# A minibinder on the HRDC domain surface

The binder covered a patch of a bacterial HRDC domain-containing protein where a tyrosine, a proline and valines lay beside a helix bearing lysines. Each effect on binding described here is a prediction drawn from modeled structures, with nothing measured.

Target sequence: MLSGTGSSGHAPKASSRASAPEAVLDAAALALFERLRAHRMQVASREGVPPYVVASDRSLRDLALLRPRNRDQLLLAHGIGPAKADKYGAGLLEVIAAAG

Starting binder, 65 residues: MSEEEEEDREEIKAIVDDYFDELAEGYSPYLSRETLIRALRRLFPGFTEEEIDEIIEEVREARRR

Each design was built on the reference, meaning the best design so far. All swaps were in the binder, and three-letter names denote target residues unless marked as the binder's.

## The rim and the Tyr52 patch

The first design swapped alanine 14 to serine, glutamate 25 to aspartate and tyrosine 27 to glutamate, none of which had steadily touched the target. The predicted verdict was stabilizing for binding, and this became the reference. The serine grazed Gly79 and the others still made no steady contact, leaving the gain unexplained.

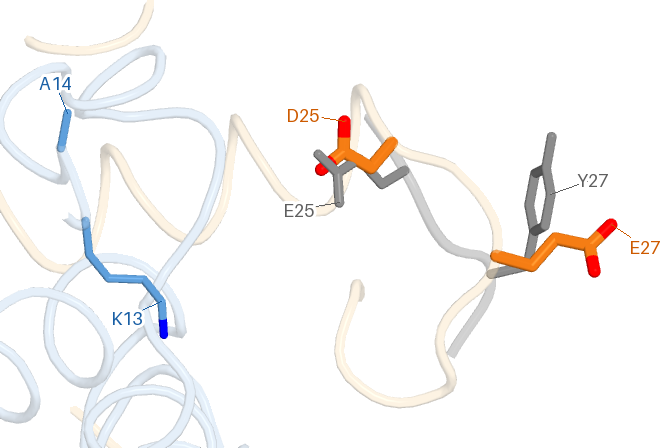
Glutamate 25 to aspartate and tyrosine 27 to glutamate with target Lys13 and Ala14, old side chains in gray, new ones in orange and target residues in blue. Here and below, any dashes link polar atoms that lie close in one sampled model; some don't hold up in repeat predictions, and the text doesn't count them.

Next came tyrosine 19 to alanine, alanine 39 to threonine and glycine 46 to alanine. The tyrosine had rested against Tyr52, the alanine against Val49 and Val53, and the glycine against nothing steadily. With these introduced, modeled binding was greatly weakened. Positions 19 and 39 kept their partners, but the binder's Ile15 lost Tyr52 and Val53, suggesting looser packing.

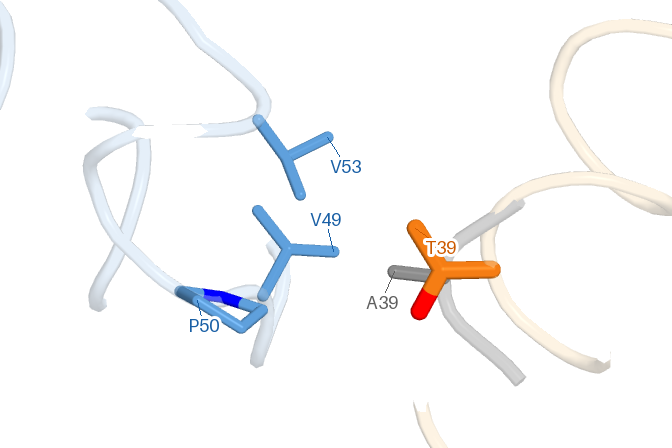
Alanine 39 to threonine with target Val49, Pro50 and Val53.

Aspartate 18 to glutamine and tyrosine 19 to methionine replaced neighbors of Tyr52, while leucine 43 to isoleucine altered a contact with Ala83 and Lys87. With these installed, the binder was predicted to be far inferior. No reliable pose emerged to show why.

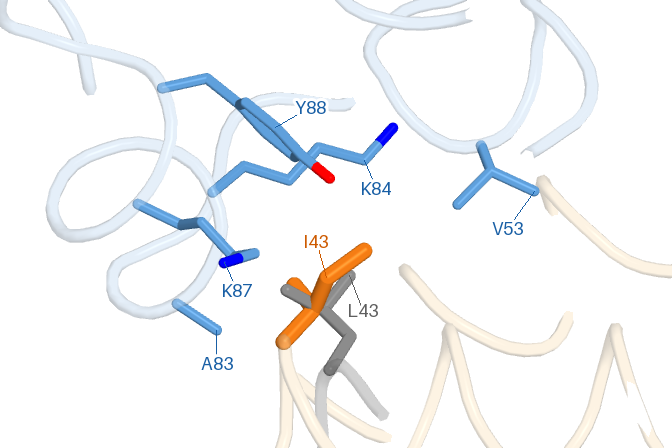
Leucine 43 to isoleucine with target Val53, Ala83, Lys84, Lys87 and Tyr88.

Another design combined isoleucine 15 to valine, leucine 36 to isoleucine and leucine 43 to tyrosine. Position 15 had touched Tyr52, Val53 and Lys84, position 36 had brushed Tyr52, and position 43 had met Ala83 and Lys87. The variant lost much of its computed affinity. Its placement was uncertain, though reshaping several nonpolar side chains could have spoiled the fit.

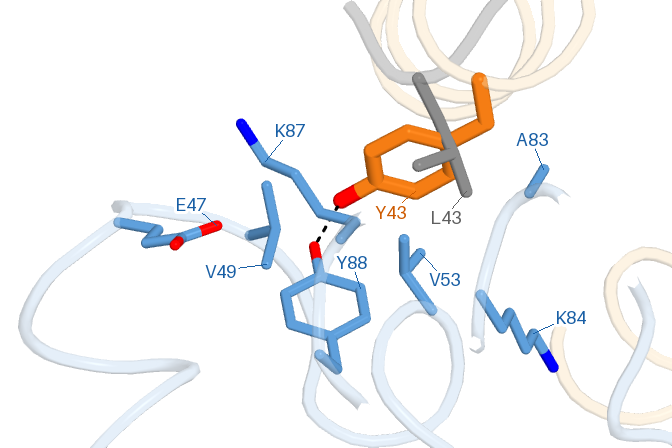
Leucine 43 to tyrosine with target Val53, Ala83, Lys87 and their neighbors.

## From the Gly81 backbone to Tyr52

Glutamate 11 to glutamine, arginine 42 to lysine and leucine 43 to phenylalanine followed. The glutamate had hydrogen-bonded to the backbone of Gly81, Ala83 and Lys84, the arginine to that of Glu47, and the leucine had lain against Ala83 and Lys87. These swaps sharply lowered predicted affinity. The lysine kept its bond and the phenylalanine reached Val53, Lys84, Lys87 and Tyr88, but the glutamine only leaned on Gly81 and Ala83. A carboxylate probably suited the backbone amides at this helix tip better.

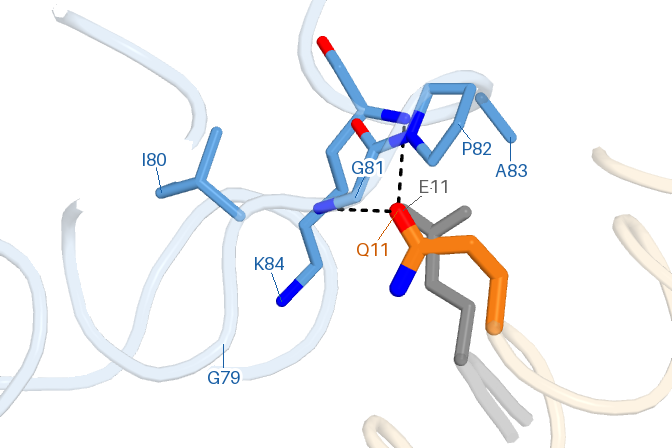
Glutamate 11 to glutamine with target Gly79 through Lys84.

Glutamate 11 to leucine changed that same backbone partner, alongside aspartate 18 to tyrosine, next to Tyr52, and tyrosine 30 to tryptophan, which had touched Pro50 and Pro51 and bonded through its backbone to Tyr52. Introducing them was expected to lower binding greatly. The model could not place this binder confidently, but leucine could not have supplied the glutamate's hydrogen bonds.

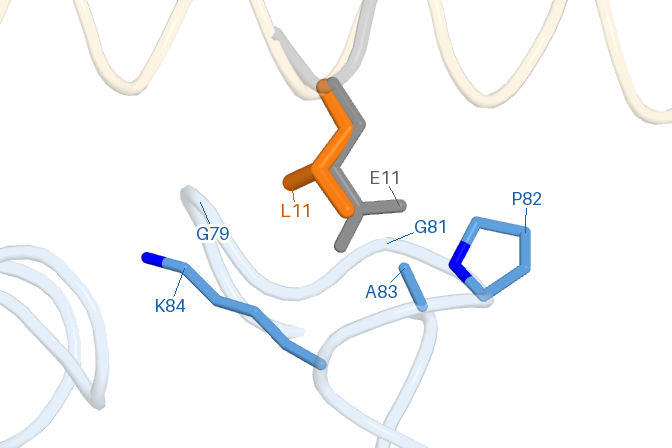
Glutamate 11 to leucine, overlaid on the reference pose, with target Gly79 and Gly81 through Lys84.

Aspartate 18 to serine and tyrosine 19 to alanine, both beside Tyr52, came with threonine 35 to aspartate, beside Pro50. The computed verdict was strongly destabilizing for binding. Both smaller residues still touched Tyr52, but the new aspartate left Pro50. Reduced cover of this nonpolar patch was a plausible cause.

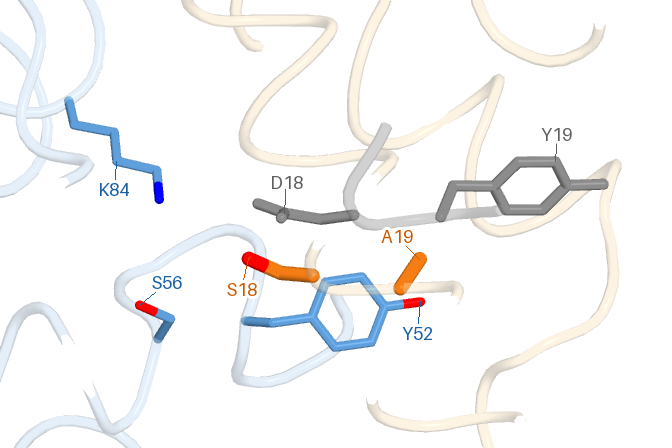
Aspartate 18 to serine and tyrosine 19 to alanine with target Tyr52, Ser56 and Lys84.

Aspartate 18 to asparagine, leucine 36 to histidine and alanine 39 to isoleucine were tried together. The aspartate had rested on Tyr52, the leucine had grazed it, and the alanine had touched Val49 and Val53. When they entered the reference, predicted binding improved, and this design became the new reference.

The pose shifted. The asparagine hydrogen-bonded to the backbone of Tyr52 and Val53 and nestled against Tyr52, Ala55 and Ser56. The histidine bonded to Tyr52, and the isoleucine covered Pro50 and Tyr52. The binder's Glu11 traded Gly81 for a salt bridge with Lys87, its Ser14 bonded to Lys84, and its Asp21 to Ser56. Unlike aspartate, asparagine can donate hydrogen bonds to backbone carbonyls, which may have helped, although no swap was isolated.

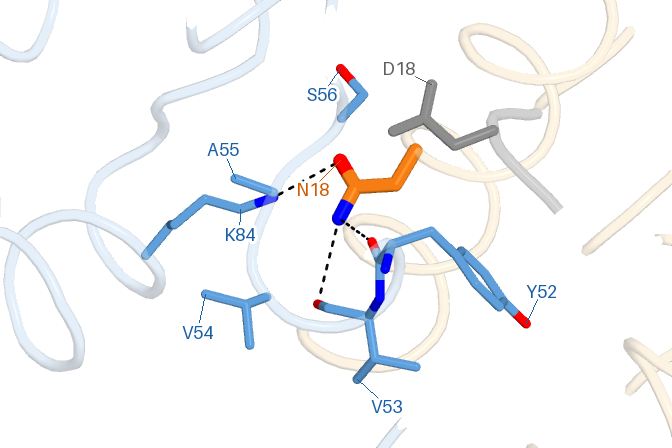
Aspartate 18 to asparagine with target Tyr52 through Ser56 and Lys84.

Tyrosine 19 to alanine, still beside Tyr52, was then joined by glutamate 34 to alanine and threonine 35 to aspartate, both now without steady target contacts. So equipped, the binder proved far inferior in the model. The alanine at 19 still touched Tyr52, but the binder's Leu31 no longer did. The missing ring was the likeliest cause, though the other swaps could have unsettled helix 2.

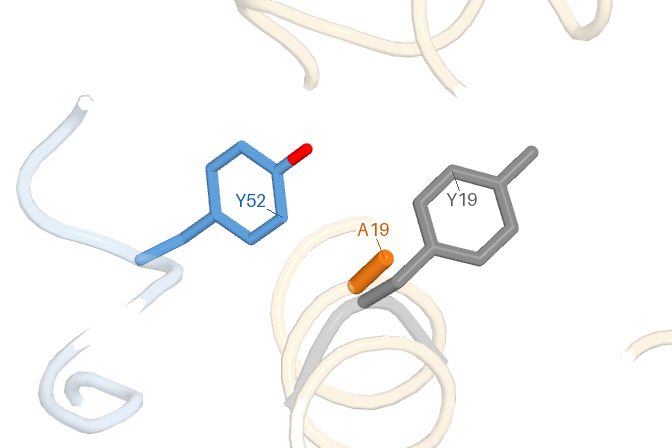
Tyrosine 19 to alanine with target Tyr52.

## Around Ser56 and the charged flanks

Serine 14 to alanine, asparagine 18 to histidine and isoleucine 39 to leucine altered, respectively, the bond to Lys84, the bonds to the Tyr52 and Val53 backbone, and the cover over Pro50 and Tyr52. This variant's predicted affinity fell steeply. No dependable pose was found, but alanine lacked the hydroxyl and histidine may have fitted the backbone site poorly.

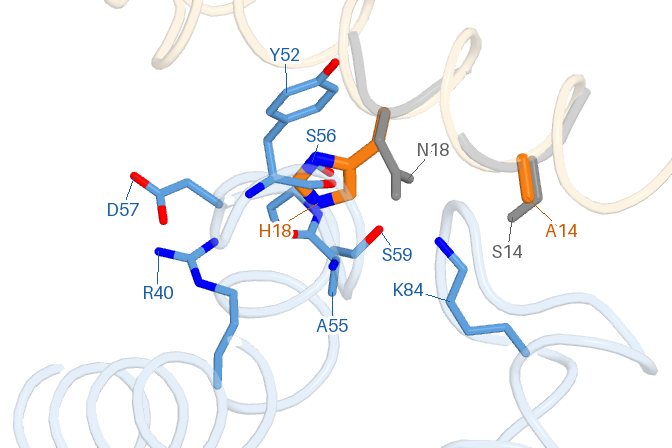
Asparagine 18 to histidine and serine 14 to alanine, overlaid on the reference pose, with target Tyr52, Ser56, Lys84 and nearby residues.

Asparagine 18 to serine and tyrosine 19 to alanine revisited the Tyr52 contacts, together with alanine 24 to glutamate, which had no steady partner. Their effect was a large drop in computed affinity. The serine touched Tyr52 without the backbone bonds, and the pose moved: the binder's Glu11 returned to Gly81, and its links to Lys87, and those of positions 14 and 21 to Lys84 and Ser56, were lost. The asparagine may have helped hold the helix in register.

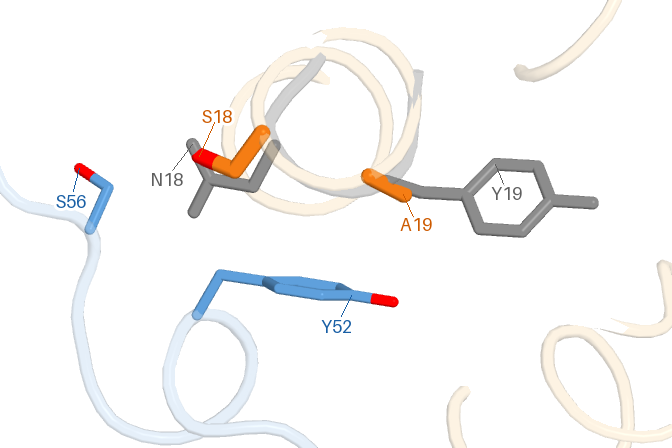
Asparagine 18 to serine and tyrosine 19 to alanine with target Tyr52 and Ser56, the old binder overlaid on the new pose.

Asparagine 18 to methionine, at the backbone site, came with aspartate 21 to threonine and aspartate 25 to glutamate. Position 21 had hydrogen-bonded to Ser56 and His78 and paired with Arg58, while position 25 had paired with Arg61. Introducing these cut predicted binding heavily. The pose was unresolved, though losing both the amide and the charge at 21 could explain the drop.

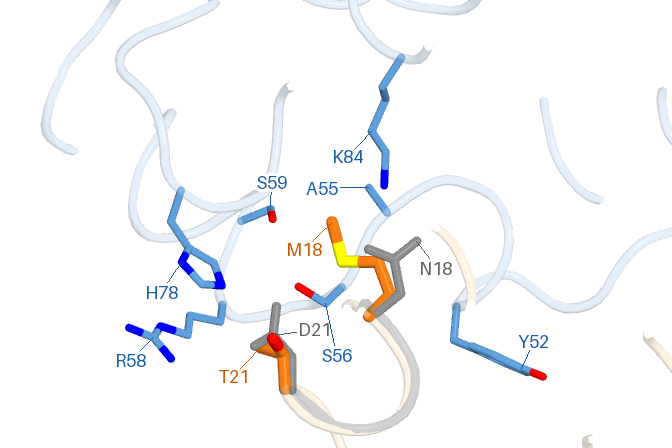
Asparagine 18 to methionine and aspartate 21 to threonine, overlaid on the reference pose, with target Tyr52, Ser56, Arg58, His78 and neighbors.

Glutamate 11 to aspartate, aspartate 21 to alanine and isoleucine 39 to proline changed the partners of Lys87, of Ser56, Arg58 and His78, and of Pro50 and Tyr52. The modeled verdict was heavily destabilizing for binding, with no trustworthy pose. Both salt bridges were at risk, and proline could have kinked helix 2.

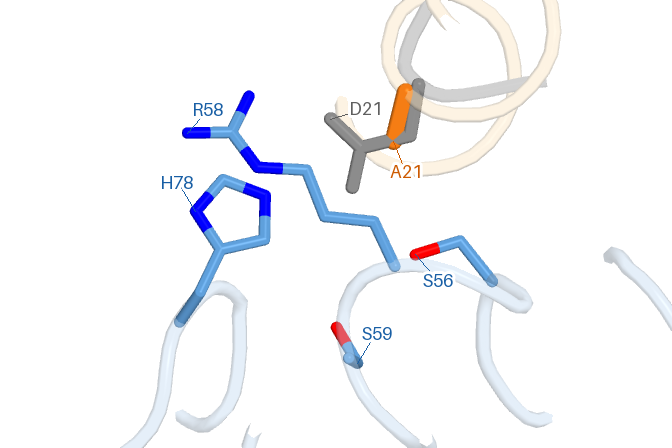
Aspartate 21 to alanine, overlaid on the reference pose, with target Ser56, Arg58, Ser59 and His78.

The next swaps were isoleucine 15 to methionine, on Val53, tyrosine 19 to histidine, on Tyr52, and arginine 63 to glutamate, near the like charge of Arg58. Once they were introduced, predicted binding was much weaker, and the placement was doubtful. Any relief of repulsion may have been outweighed by poorer packing.

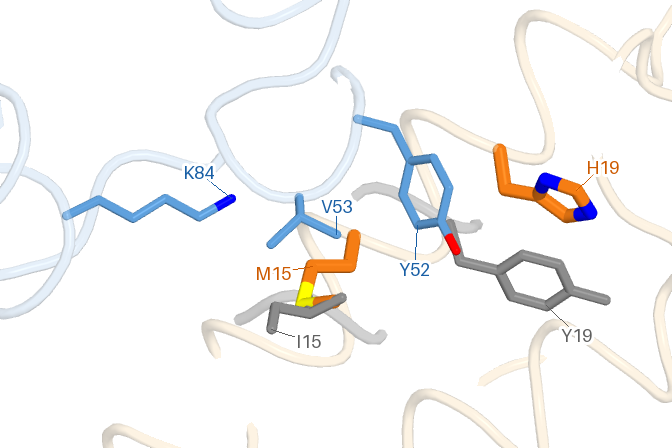
Isoleucine 15 to methionine and tyrosine 19 to histidine with target Tyr52, Val53 and Lys84.

Glutamate 11 to arginine, at the Lys87 salt bridge, accompanied glutamate 22 to glutamine and leucine 43 to valine. Position 22 had touched Tyr52 and Ser56 and bonded to the Asp57 backbone despite their like charges, and position 43 had covered Val49 and Val53. With these in place, the binder was expected to be far inferior. It had no clear pose, but arginine would presumably have repelled Lys87.

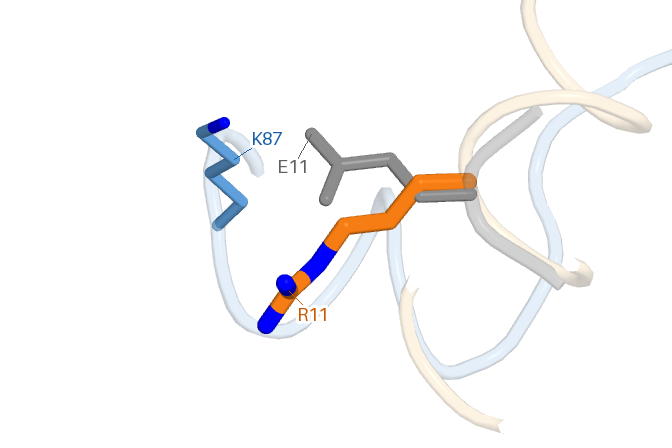
Glutamate 11 to arginine, overlaid on the reference pose, with target Lys87.

Glutamate 11 to lysine and glutamate 22 to valine changed the same Lys87 and Asp57 partners, along with aspartate 17 to glutamate, which had skimmed Gly79. The variant lost a great deal of modeled affinity and could not be placed reliably. Charge reversal at 11 was again a suspect, as was the loss of a polar group at 22.

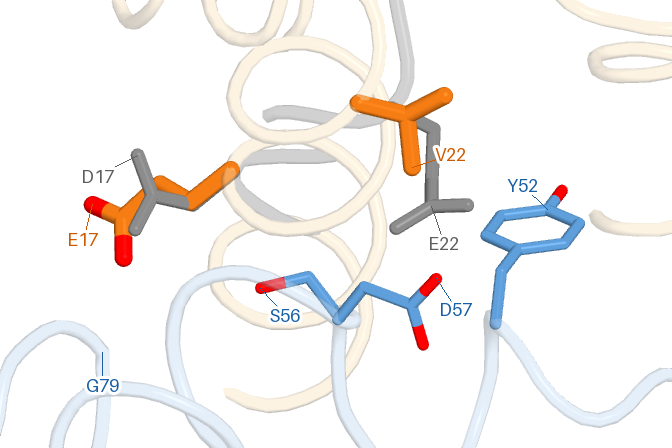
Glutamate 22 to valine and aspartate 17 to glutamate, overlaid on the reference pose, with target Tyr52, Ser56, Asp57 and Gly79.

## Along the Pro50 to Asp57 stretch

Aspartate 17 to asparagine, asparagine 18 to serine and glutamate 22 to serine altered the light touch on Gly79 and the backbone bonds to Tyr52, Val53 and Asp57. Together they lowered computed affinity sharply. Position 17 lost contact, position 18 bonded to Lys84 instead, and position 22 only brushed Tyr52 and Ser56. The binder's Asp21 and His36 also lost their bonds to Ser56 and Tyr52. The serines were probably too short to sustain this network.

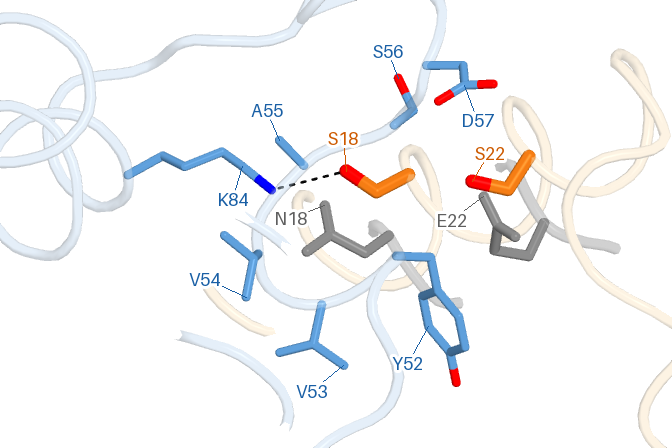
Asparagine 18 to serine and glutamate 22 to serine with target Tyr52 through Asp57 and Lys84.

Tyrosine 19 to alanine and isoleucine 39 to threonine both changed residues on Tyr52, the latter also on Pro50, while arginine 38 to alanine involved no steady contact. Introducing them was predicted to reduce binding greatly. The alanine at 19 still touched Tyr52, but the threonine kept only Pro50, which likely left the target's ring less enclosed.

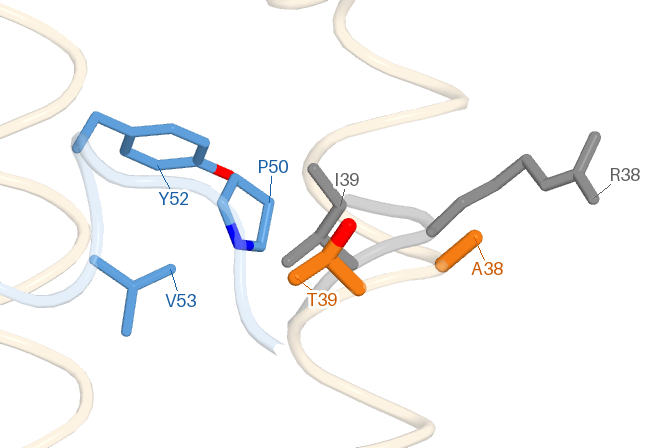
Isoleucine 39 to threonine and arginine 38 to alanine with target Pro50, Tyr52 and Val53.

Asparagine 18 to valine, tyrosine 19 to arginine and arginine 63 to methionine changed the backbone site, the Tyr52 packing and the charge near Arg58. The predicted verdict was strongly destabilizing for binding. The pose was uncertain, though valine could not have replaced the amide's hydrogen bonds.

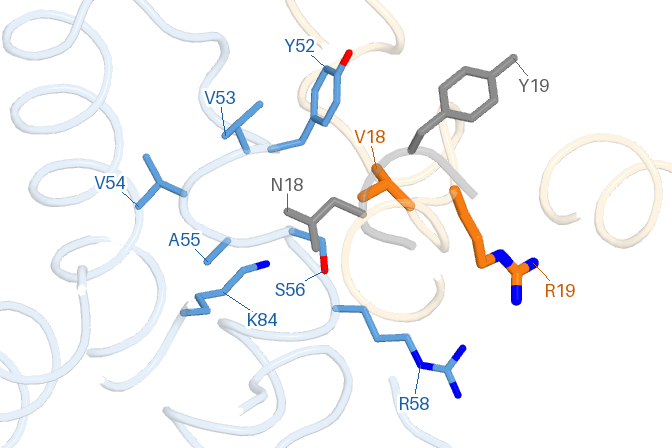
Asparagine 18 to valine and tyrosine 19 to arginine with target Tyr52 through Ser56, Arg58 and Lys84.

## The interface as a whole

The best design carried serine 14, asparagine 18, aspartate 25, glutamate 27, histidine 36 and isoleucine 39. It was predicted to bind far better than the start, with a confidently modeled interface.

Final binder: MSEEEEEDREEIKSIVDNYFDELADGESPYLSRETHIRILRRLFPGFTEEEIDEIIEEVREARRR

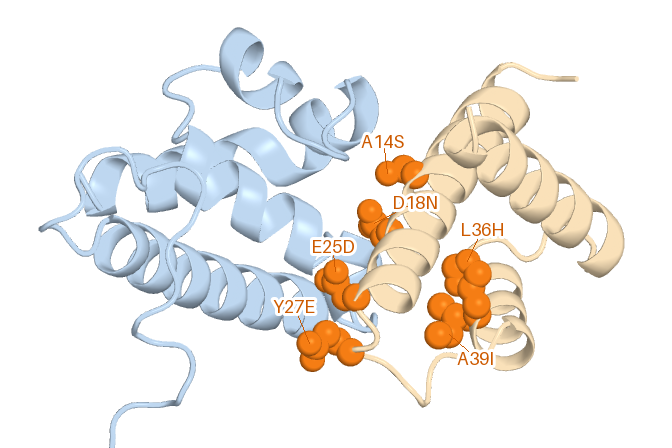
The final complex, with the target pale blue, the binder pale orange and side chains differing from the start as orange spheres.

The predictions favored enclosing target Tyr52 with a tyrosine at binder position 19, leucine at 31, a hydrogen-bonding histidine at 36 and isoleucine at 39. Isoleucine 15 and leucine 43 supplied nonpolar cover for Val53. At 18 they favored a compact amide able to reach the Tyr52 and Val53 backbone. Around this core, acids at 11, 21 and 25 met Lys87, Arg58 and Arg61, serine 14 met Lys84, and glutamate 22 reached the Asp57 backbone.

They disfavored giving up tyrosine 19, replacing asparagine 18, placing a positive charge at 11, removing the acid at 21 or 22, and reshaping leucine 43. Because swaps always came in groups, these preferences remained inferences from combinations.